The binder covers a surface where a helix and the loop before it lie beside a set of beta strands, mixing aromatic and aliphatic side chains with charged ones. This surface belongs to a DUF3889 domain-containing protein from Paenibacillus beijingensis, and the binder is an antibody Fv.

Target sequence: MLIWAVPALWAVPSISSAEPSYARFGRIAVKETIAKYGAEVVDYRYDGRFPLPDDMAEERFRLWLRKENREFGVTVHMTIVPSTNRLVSIRWESGTS

Starting design: VH: QVQLVQSGAEVKKPGASVKVSCKASGYTFGDHHSHWVRQAPGQGLEYMGWIVPIIDLTNYAQKFQGRVTMTRDTSISTVYMEVRRLRSDDTAVYYCATLDPDENVWGQGTLVTVSS VL: DIVMTQSPSSLSASVGDRVTITCRASQNIGNDLHWYQHEPGKAPKLLIYAASSLQGGVTSRFSGSGSGTDFTLTISTLQPEDFATYYCLQDYRGRYTFGGGTKVDIK

A model of the two together, with the target as the first chain:
Amino acid sequence: MLIWAVPALWAVPSISSAEPSYARFGRIAVKETIAKYGAEVVDYRYDGRFPLPDDMAEERFRLWLRKENREFGVTVHMTIVPSTNRLVSIRWESGTS
Amino acid sequence: QVQLVQSGAEVKKPGASVKVSCKASGYTFGDHHSHWVRQAPGQGLEYMGWIVPIIDLTNYAQKFQGRVTMTRDTSISTVYMEVRRLRSDDTAVYYCATLDPDENVWGQGTLVTVSS
Amino acid sequence: DIVMTQSPSSLSASVGDRVTITCRASQNIGNDLHWYQHEPGKAPKLLIYAASSLQGGVTSRFSGSGSGTDFTLTISTLQPEDFATYYCLQDYRGRYTFGGGTKVDIK
């Protein structure tokens, strides 16, 4: 039995507090969508990260909006550089499924 | 594995408030709606509302509008649900949950007893 | 809020029986209807989502049907572990409502 083989500090790190890596992009998506449409966000969904050509990726969010008496959905497509988490562009697609 | 761990049982008097915590592990925090559901003794499940923690977006069932507040502390992956102006018929087990097919997870429940 | 009317409120059945449970929504909810099983002392368990999709790890004895306002949960051949309370849950447009529940008891 080797005493040095059981260091408690290295066995399993406890991760309890970190936000998901896309949280920053989710907040940007909400802010920029409110600015673009002048609308209230009434629901929010993260769809995931999808690969794109040239080692880029897309973070995708669905937002449900209300403006005056109309509700409508948009999909927010955020192109990022995964290695740096740099936001390159935002595109909106009307209608959500 | 994803887990939701709730605060312990509480006994309250009518007119008081109660705040129940729900701590997430396994990285469910933020991108899923955190839901609250209760069950009074001998009754069915009753939906209370949801919060999306990372944007602090809430939606409350009509019955609870004005009496319930949901908040969060993202630094500790925790959501809170507070019921004000408690009545005896608020005695129930309160659950936090994620309700998505790819992540359907329930807390262990918190018994809140309201009695004079 | 959308009202969900679930029936029956209780039923008695024997092992091997075919059981059907219904939920009716107060407005069209598309297929935004899910079925849960709840045993006392345990967390509710998702059985069927989106009206008819079987949740992973759930026995194919359970099936769901319907759309719009009328929905049915069917247990094809009732087993001893199926004696529980069943709930429908609607989540149309981010608003959630449980049905009143159906207690399935041994006959």

Every structure here is a prediction, and every statement about binding is drawn from those predictions, with nothing measured. Numbering runs sequentially along each chain, without an antibody numbering scheme. Binder residues are marked heavy or light, and the rest are the target's.

What does heavy F29W/D31S/L57Y do to the starting design? Predicted binding is far weaker. Originally, heavy Phe29 grazes Pro20, heavy Asp31 hydrogen-bonds to Tyr22 and heavy Leu57 rests against Asp43. The larger rings may crowd the interface, but the variant cannot be placed reliably, so this is a guess.

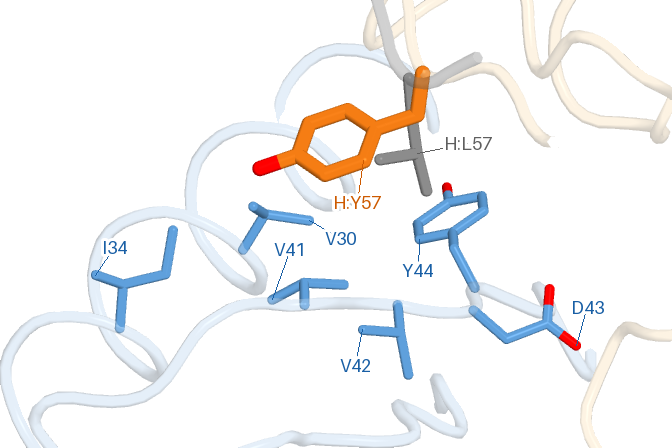
Heavy L57Y near Val41, Asp43 and Tyr44, with the old side chain gray, the new one orange and target residues blue. Each close-up shows one of several predicted models, with close polar atoms joined by dashes; the discussion ignores those that don't recur across predictions.

How does heavy Y27F/H33D/I54D fare against the same start? Computed binding drops sharply, and no dependable pose emerges. Beforehand, heavy Tyr27 touches Ile15, heavy His33 hydrogen-bonds to Asp43 and heavy Ile54 lies against Ala23 and Tyr44. One new carboxylate would face another acid and the second a largely nonpolar patch, both plausible costs.

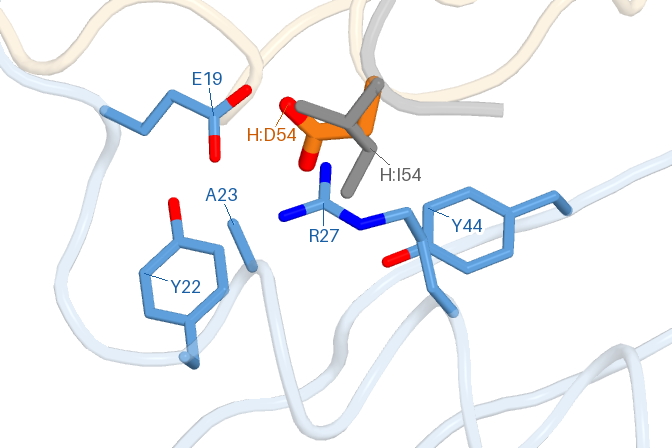
Heavy I54D near Ala23, Arg27 and Tyr44, overlaid on the earlier pose.

What about heavy D31S/P53A/I55V? Predicted binding is stronger, and this becomes the best design so far. In CDR-H1, heavy Ser31 gives up the hydrogen bond and only brushes Tyr22. In CDR-H2, heavy 53 has no steady contact either way, while heavy Val55 keeps the isoleucine's partners, Arg27, Val30 and Tyr44. Elsewhere, light Arg95 gains a salt bridge with Glu71. Smaller side chains may let the antibody settle differently, though no single replacement can take the credit.

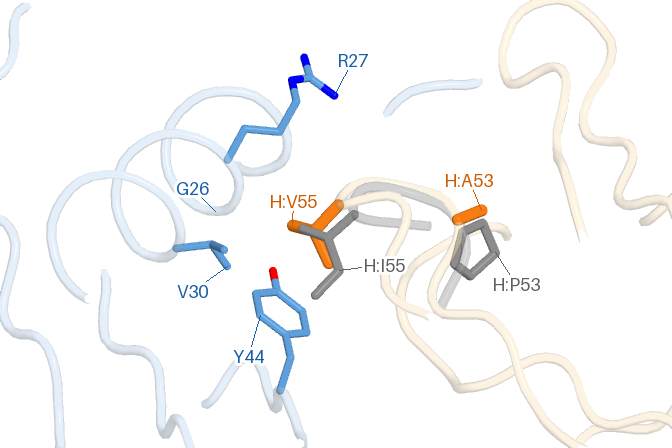
Heavy P53A/I55V with Gly26, Arg27, Val30 and Tyr44.

What happens when this design takes on heavy L57W and light R93G/G94R? It is predicted to bind far more weakly, with no trustworthy placement. Heavy Leu57 had fitted against Val41 and Asp43. In CDR-L3, glycine removes the side chain with which light Arg93 met Trp64 and paired with Glu71, while arginine adds bulk where light Gly94 skimmed Asp43.

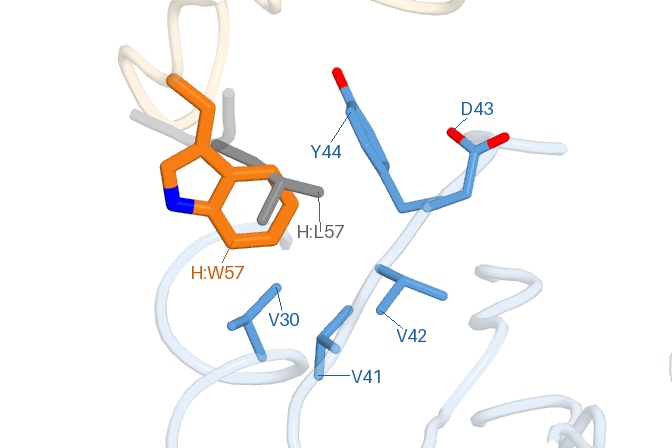
Heavy L57W beside Val41, Asp43 and Tyr44.

Which way does heavy I54V/L57F with light R95E move things? Computed binding goes far down, leaving the pose uncertain. Light Arg95 had paired with Glu71 while sitting near the like-charged Arg66, so a glutamate could relieve one repulsion but create another. The heavy replacements also trim the side chain against Tyr22, Ala23 and Tyr44 and enlarge the one against Val41.

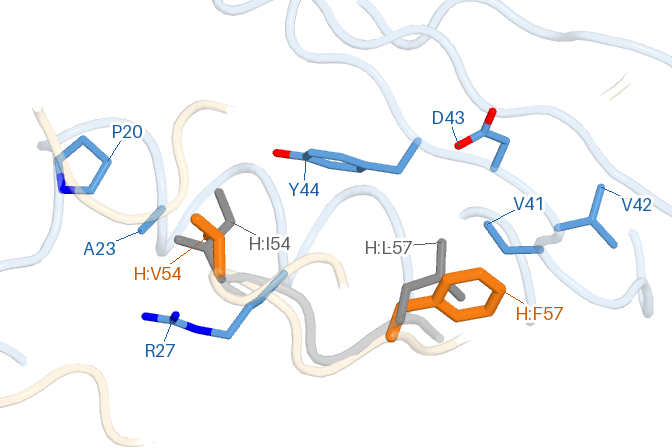
Heavy I54V/L57F near Ala23, Val41 and Tyr44, overlaid on the earlier pose.

And heavy S31E/L57P with light R95W? The combination is predicted to be strongly deleterious, and its contacts cannot be read. Heavy Ser31 had little contact with Tyr22 to lose. However, proline may distort CDR-H2 while removing the leucine's packing, and tryptophan cannot form the salt bridge to Glu71.

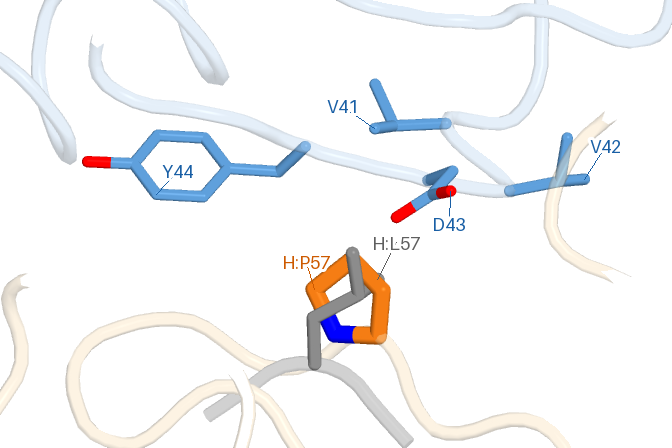
Heavy L57P beside Val41, Val42, Asp43 and Tyr44.

What comes of heavy G30Y/N59V with light R93N? Predicted binding is much weaker, without a reliable complex. Heavy Gly30 and heavy Asn59 had only glancing contact with Tyr22 and Val42, respectively. At light 93, the short, neutral asparagine probably cannot span Trp64 and Glu71 as arginine does, although the heavy replacements may also contribute.

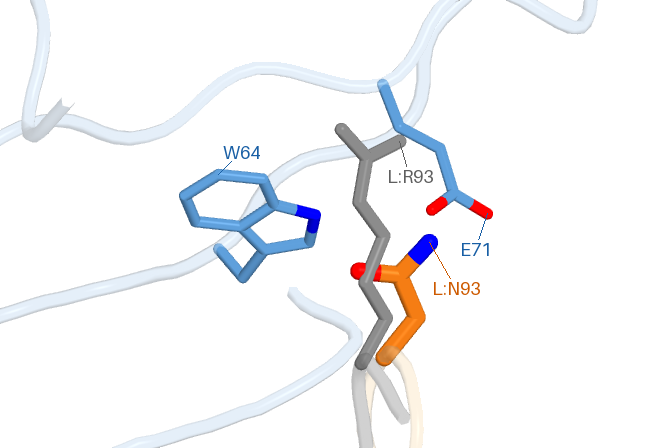
Light R93N with Trp64 and Glu71, overlaid on the earlier pose.

How does heavy F29S/N59D with light R93P compare? It is predicted to bind much more weakly, and its position is unresolved. The original heavy residues hardly reach Pro20 and Val42, but the phenylalanine may support its own loop. Proline removes the arginine that meets Trp64 and Glu71 and could also bend CDR-L3.

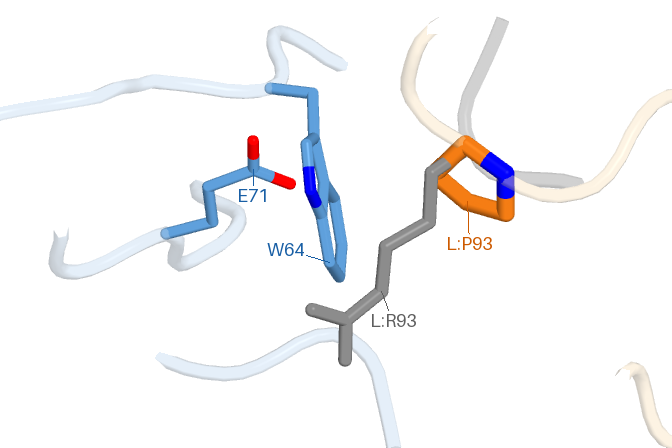
Light R93P with Trp64 and Glu71, overlaid on the earlier pose.

What is the effect of heavy I54V with light R95K/Y96R? Computed binding goes down. Heavy Val54 keeps Ala23 and reaches Pro20 but loses Tyr22 and Tyr44. Light Lys95 stays near Arg66 without bridging to Glu71, apparently keeping the repulsion without the attraction. Light 96 swaps a faint contact with Arg45 for one with Asp43, and Arg45 also loses its packing with heavy His33 and its salt bridge with heavy Asp100.

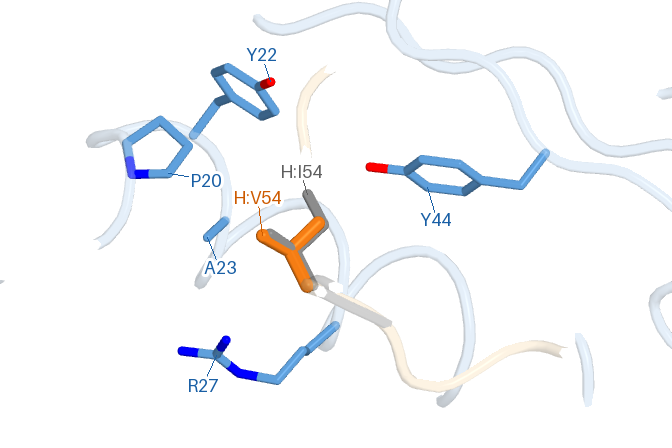
Heavy I54V among Pro20, Tyr22, Ala23 and Tyr44.

Where does heavy Y27R/H33K/I54F lead? The variant is predicted to bind more tightly, and all three replacements are carried forward. Heavy Lys33 forms a salt bridge with Asp43 where histidine made a hydrogen bond, though it lies near the positive Arg45. Heavy Phe54 covers Pro20, Tyr22 and Ala23, leaving Tyr44 but retaining the backbone hydrogen bond to Arg27. Heavy 27 has no lasting contact before or after. The new charge pair and broad ring plausibly outweigh the loss of the bridge from heavy Asp100 to Arg45.

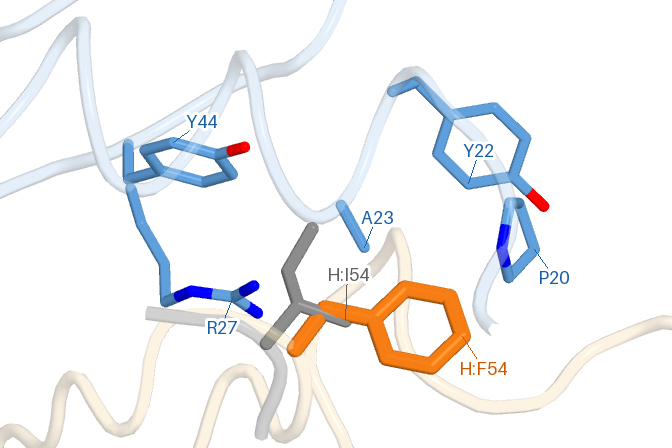
Heavy I54F among Pro20, Tyr22, Ala23 and Tyr44.

On this new background, what does heavy V52N/L57P with light R95Y do? Predicted binding is far weaker, and no convincing pose is found. Heavy Val52 and heavy Leu57 had both pressed against Tyr44, a ring that a polar amide and a proline may cover poorly. The tyrosine also removes the charge that paired with Glu71.

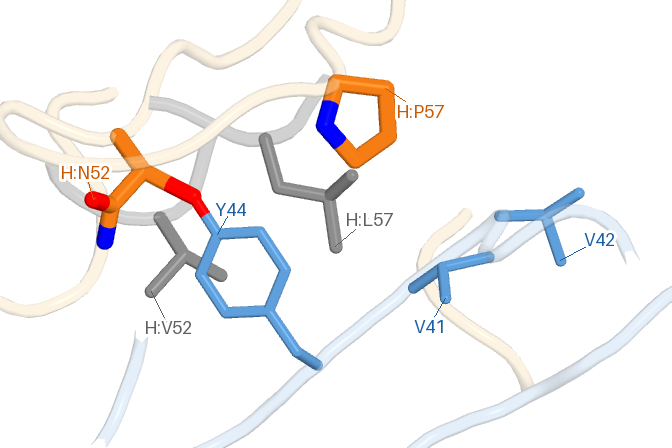
Heavy V52N/L57P with Val41, Val42 and Tyr44.

What if the replacements are heavy R27Y/S31G/V55I? They are predicted to be deleterious. Heavy 27 remains without a steady partner, and heavy Ile55 meets Gly26, Arg27 and Tyr44 just as valine does. Heavy Ser31, which in the best design so far rests on Tyr22, becomes a glycine that only grazes Tyr22 and Tyr44. Lost packing or a looser loop may be responsible.

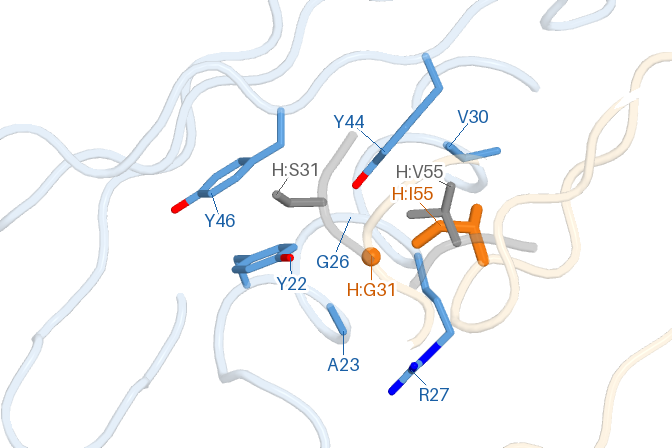
Heavy S31G/V55I with Tyr22, Gly26, Arg27 and Tyr44.

How does heavy F54L with light D91Q/R95G turn out? Computed binding falls steeply. Heavy Leu54 holds Pro20 and Ala23 but loses Tyr22. Light Gln91 just reaches Arg45, where the aspartate had no steady contact, and light Gly95 leaves both Glu71 and Arg66 behind. Less nonpolar coverage and a missing salt bridge could together account for the drop.

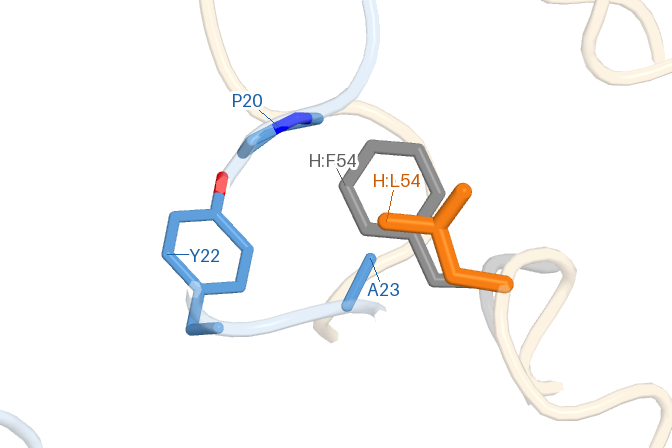
Heavy F54L with Pro20, Tyr22 and Ala23.

What follows from heavy V55I with light D91T/R95P? The variant is predicted to bind far more weakly. Heavy Ile55 adds Ala23 to its contacts, while neither new light residue engages the target. Light Arg93 takes over the bridge to Glu71, but hydrogen bonds are lost from heavy Asn59 to the Val42 backbone and from the light Gly94 backbone to Asp43. This suggests that proline reshapes CDR-L3.

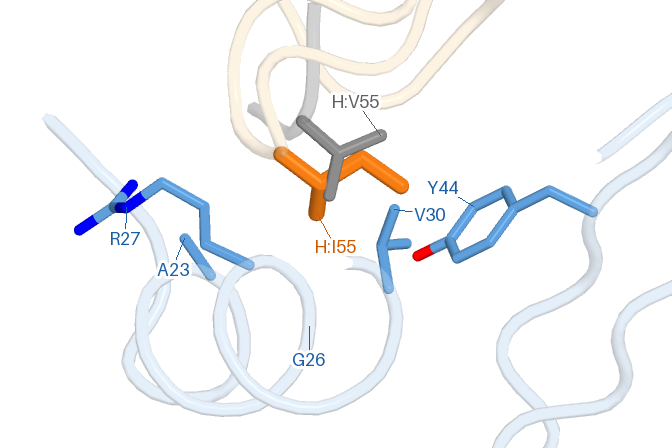
Heavy V55I with Ala23, Gly26, Arg27 and Tyr44.

What about heavy T58I with light G30Y/R93W? Computed binding goes up, making this the best design so far. Heavy 58 and light 30 have no steady target contact in either form. Light Arg93 had been resting on Trp64 alone, whereas light Trp93 spreads across Val42, Trp64, Glu71 and Phe72. Light Asp91 gains a salt bridge with Arg45, and light Arg95 loses its bridge with Glu71. A large ring on this partly aromatic patch is the likeliest explanation, though it is not tested alone.

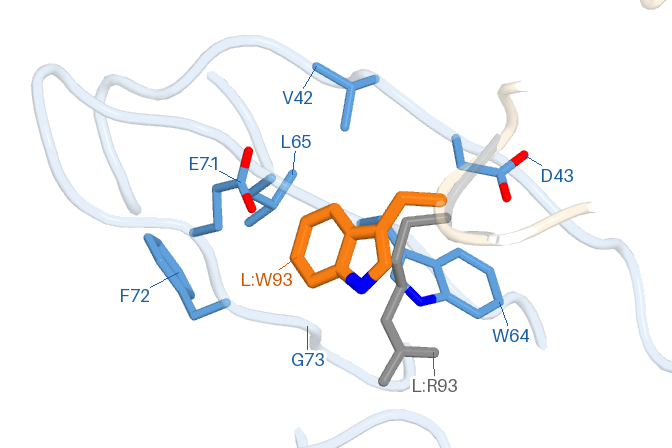
Light R93W with Val42, Trp64, Glu71 and Phe72.

What happens when heavy K33H/F54I and light W93R bring back three starting residues? Predicted binding is much weaker. Heavy His33 trades the salt bridge for hydrogen bonds to Asp43 and the Tyr44 backbone. Heavy Ile54 touches Tyr22 and Ala23, where the ring had come to cover Glu19, Pro20 and Ala23, and light Arg93 keeps only Trp64. Heavy Asp100 regains its bridge to Arg45, apparently too little compensation.

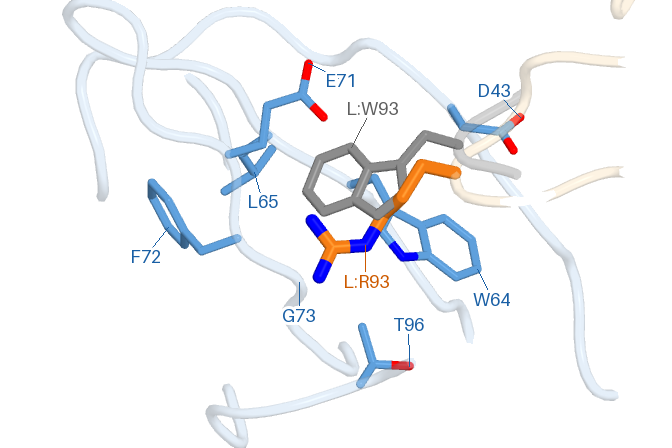
Light W93R with Asp43, Trp64, Glu71 and Phe72.

And if light W93R comes with heavy A53P/F54D instead? Computed binding goes down. Heavy Pro53 has no steady contact, while heavy Asp54 keeps Ala23 and the backbone bond to Arg27 but loses Pro20 and Glu19, perhaps repelled by the latter. Heavy Thr74 also loses Glu19. Light Arg93 and light Arg95 both bridge to Glu71, which may soften the loss of aromatic packing without making up for it.

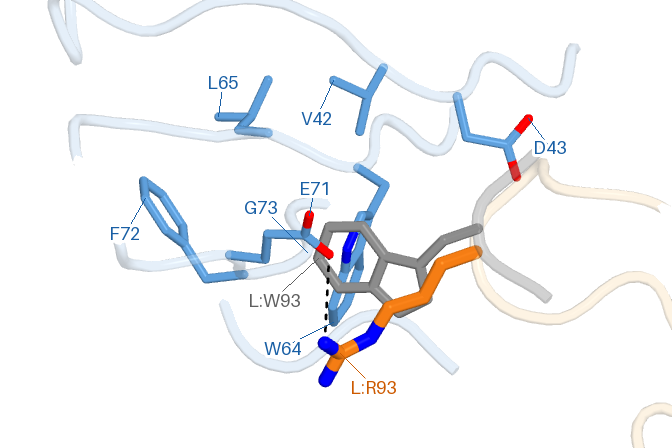
Light W93R with Val42, Trp64, Glu71 and Phe72.

How does heavy W50F/F54Y/L57M perform? It is predicted to be strongly deleterious. Heavy Phe50 still lies on Asp43, heavy Tyr54 keeps the phenylalanine's partners, and heavy Met57 extends from Tyr44 to Val41, Val42 and Asp43. Heavy Ser31 loses Tyr46 and heavy Thr74 loses Glu19, but the contacts do not readily explain so large a decline.

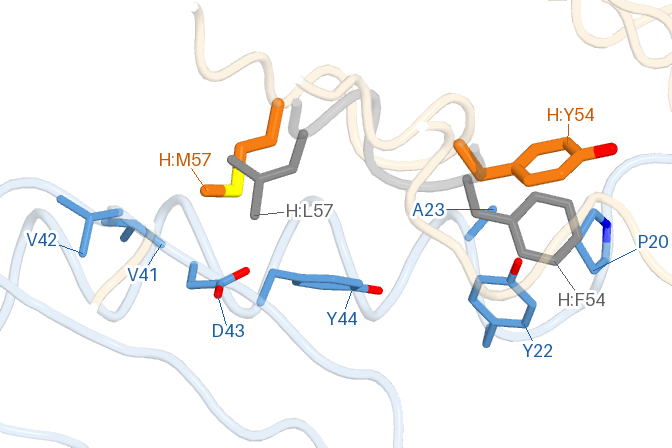
Heavy F54Y/L57M with Pro20, Ala23, Val41 and Tyr44.

The best design overall therefore carries heavy Y27R/D31S/H33K/P53A/I54F/I55V/T58I and light G30Y/R93W. Its predicted binding is far stronger than that of the start, and its interface is modelled with confidence.

Final design: VH: QVQLVQSGAEVKKPGASVKVSCKASGRTFGSHKSHWVRQAPGQGLEYMGWIVAFVDLINYAQKFQGRVTMTRDTSISTVYMEVRRLRSDDTAVYYCATLDPDENVWGQGTLVTVSS VL: DIVMTQSPSSLSASVGDRVTITCRASQNIYNDLHWYQHEPGKAPKLLIYAASSLQGGVTSRFSGSGSGTDFTLTISTLQPEDFATYYCLQDYWGRYTFGGGTKVDIK

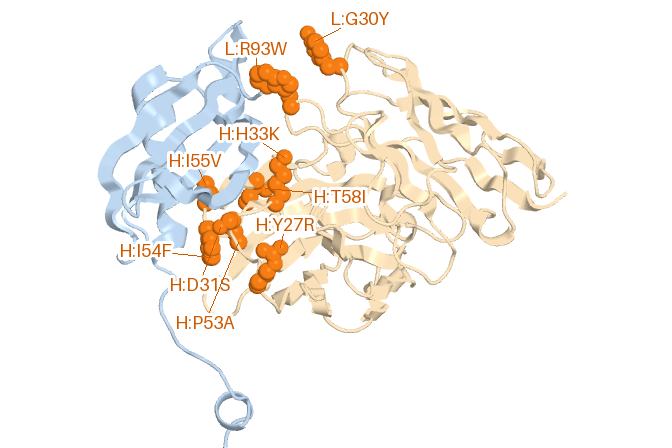
The whole final complex, with the target pale blue, the binder pale orange and side chains that differ from the start as orange spheres.

For this target, the predictions favor two aromatic contacts, with the caution that replacements always come in groups. One is phenylalanine at heavy 54, over Glu19, Pro20 and Ala23, with its backbone bonded to Arg27. The other is tryptophan at light 93, across Val42, Trp64, Glu71 and Phe72. Around Tyr44 they favor modest aliphatic side chains: heavy Val52, heavy Val55 and heavy Leu57.

The strand's charges are best met in the models by their opposites, heavy Lys33 for Asp43 and light Asp91 for Arg45, with heavy Trp50 and the light Gly94 backbone also holding Asp43. Heavy Ser31 and heavy His32 cover Tyr46, and the framework's heavy Thr74 hydrogen-bonds to Glu19.

The predictions disfavor combinations that put a smaller or acidic residue at heavy 54, or proline at heavy 57, light 93 or light 95. Every variant that replaces heavy Leu57 or light Arg95 has weaker predicted binding, so both are safer kept, even though the final design lacks that arginine's salt bridge. Nor do they favor regaining salt bridges to Glu71 or Arg45 at the expense of the two aromatic contacts.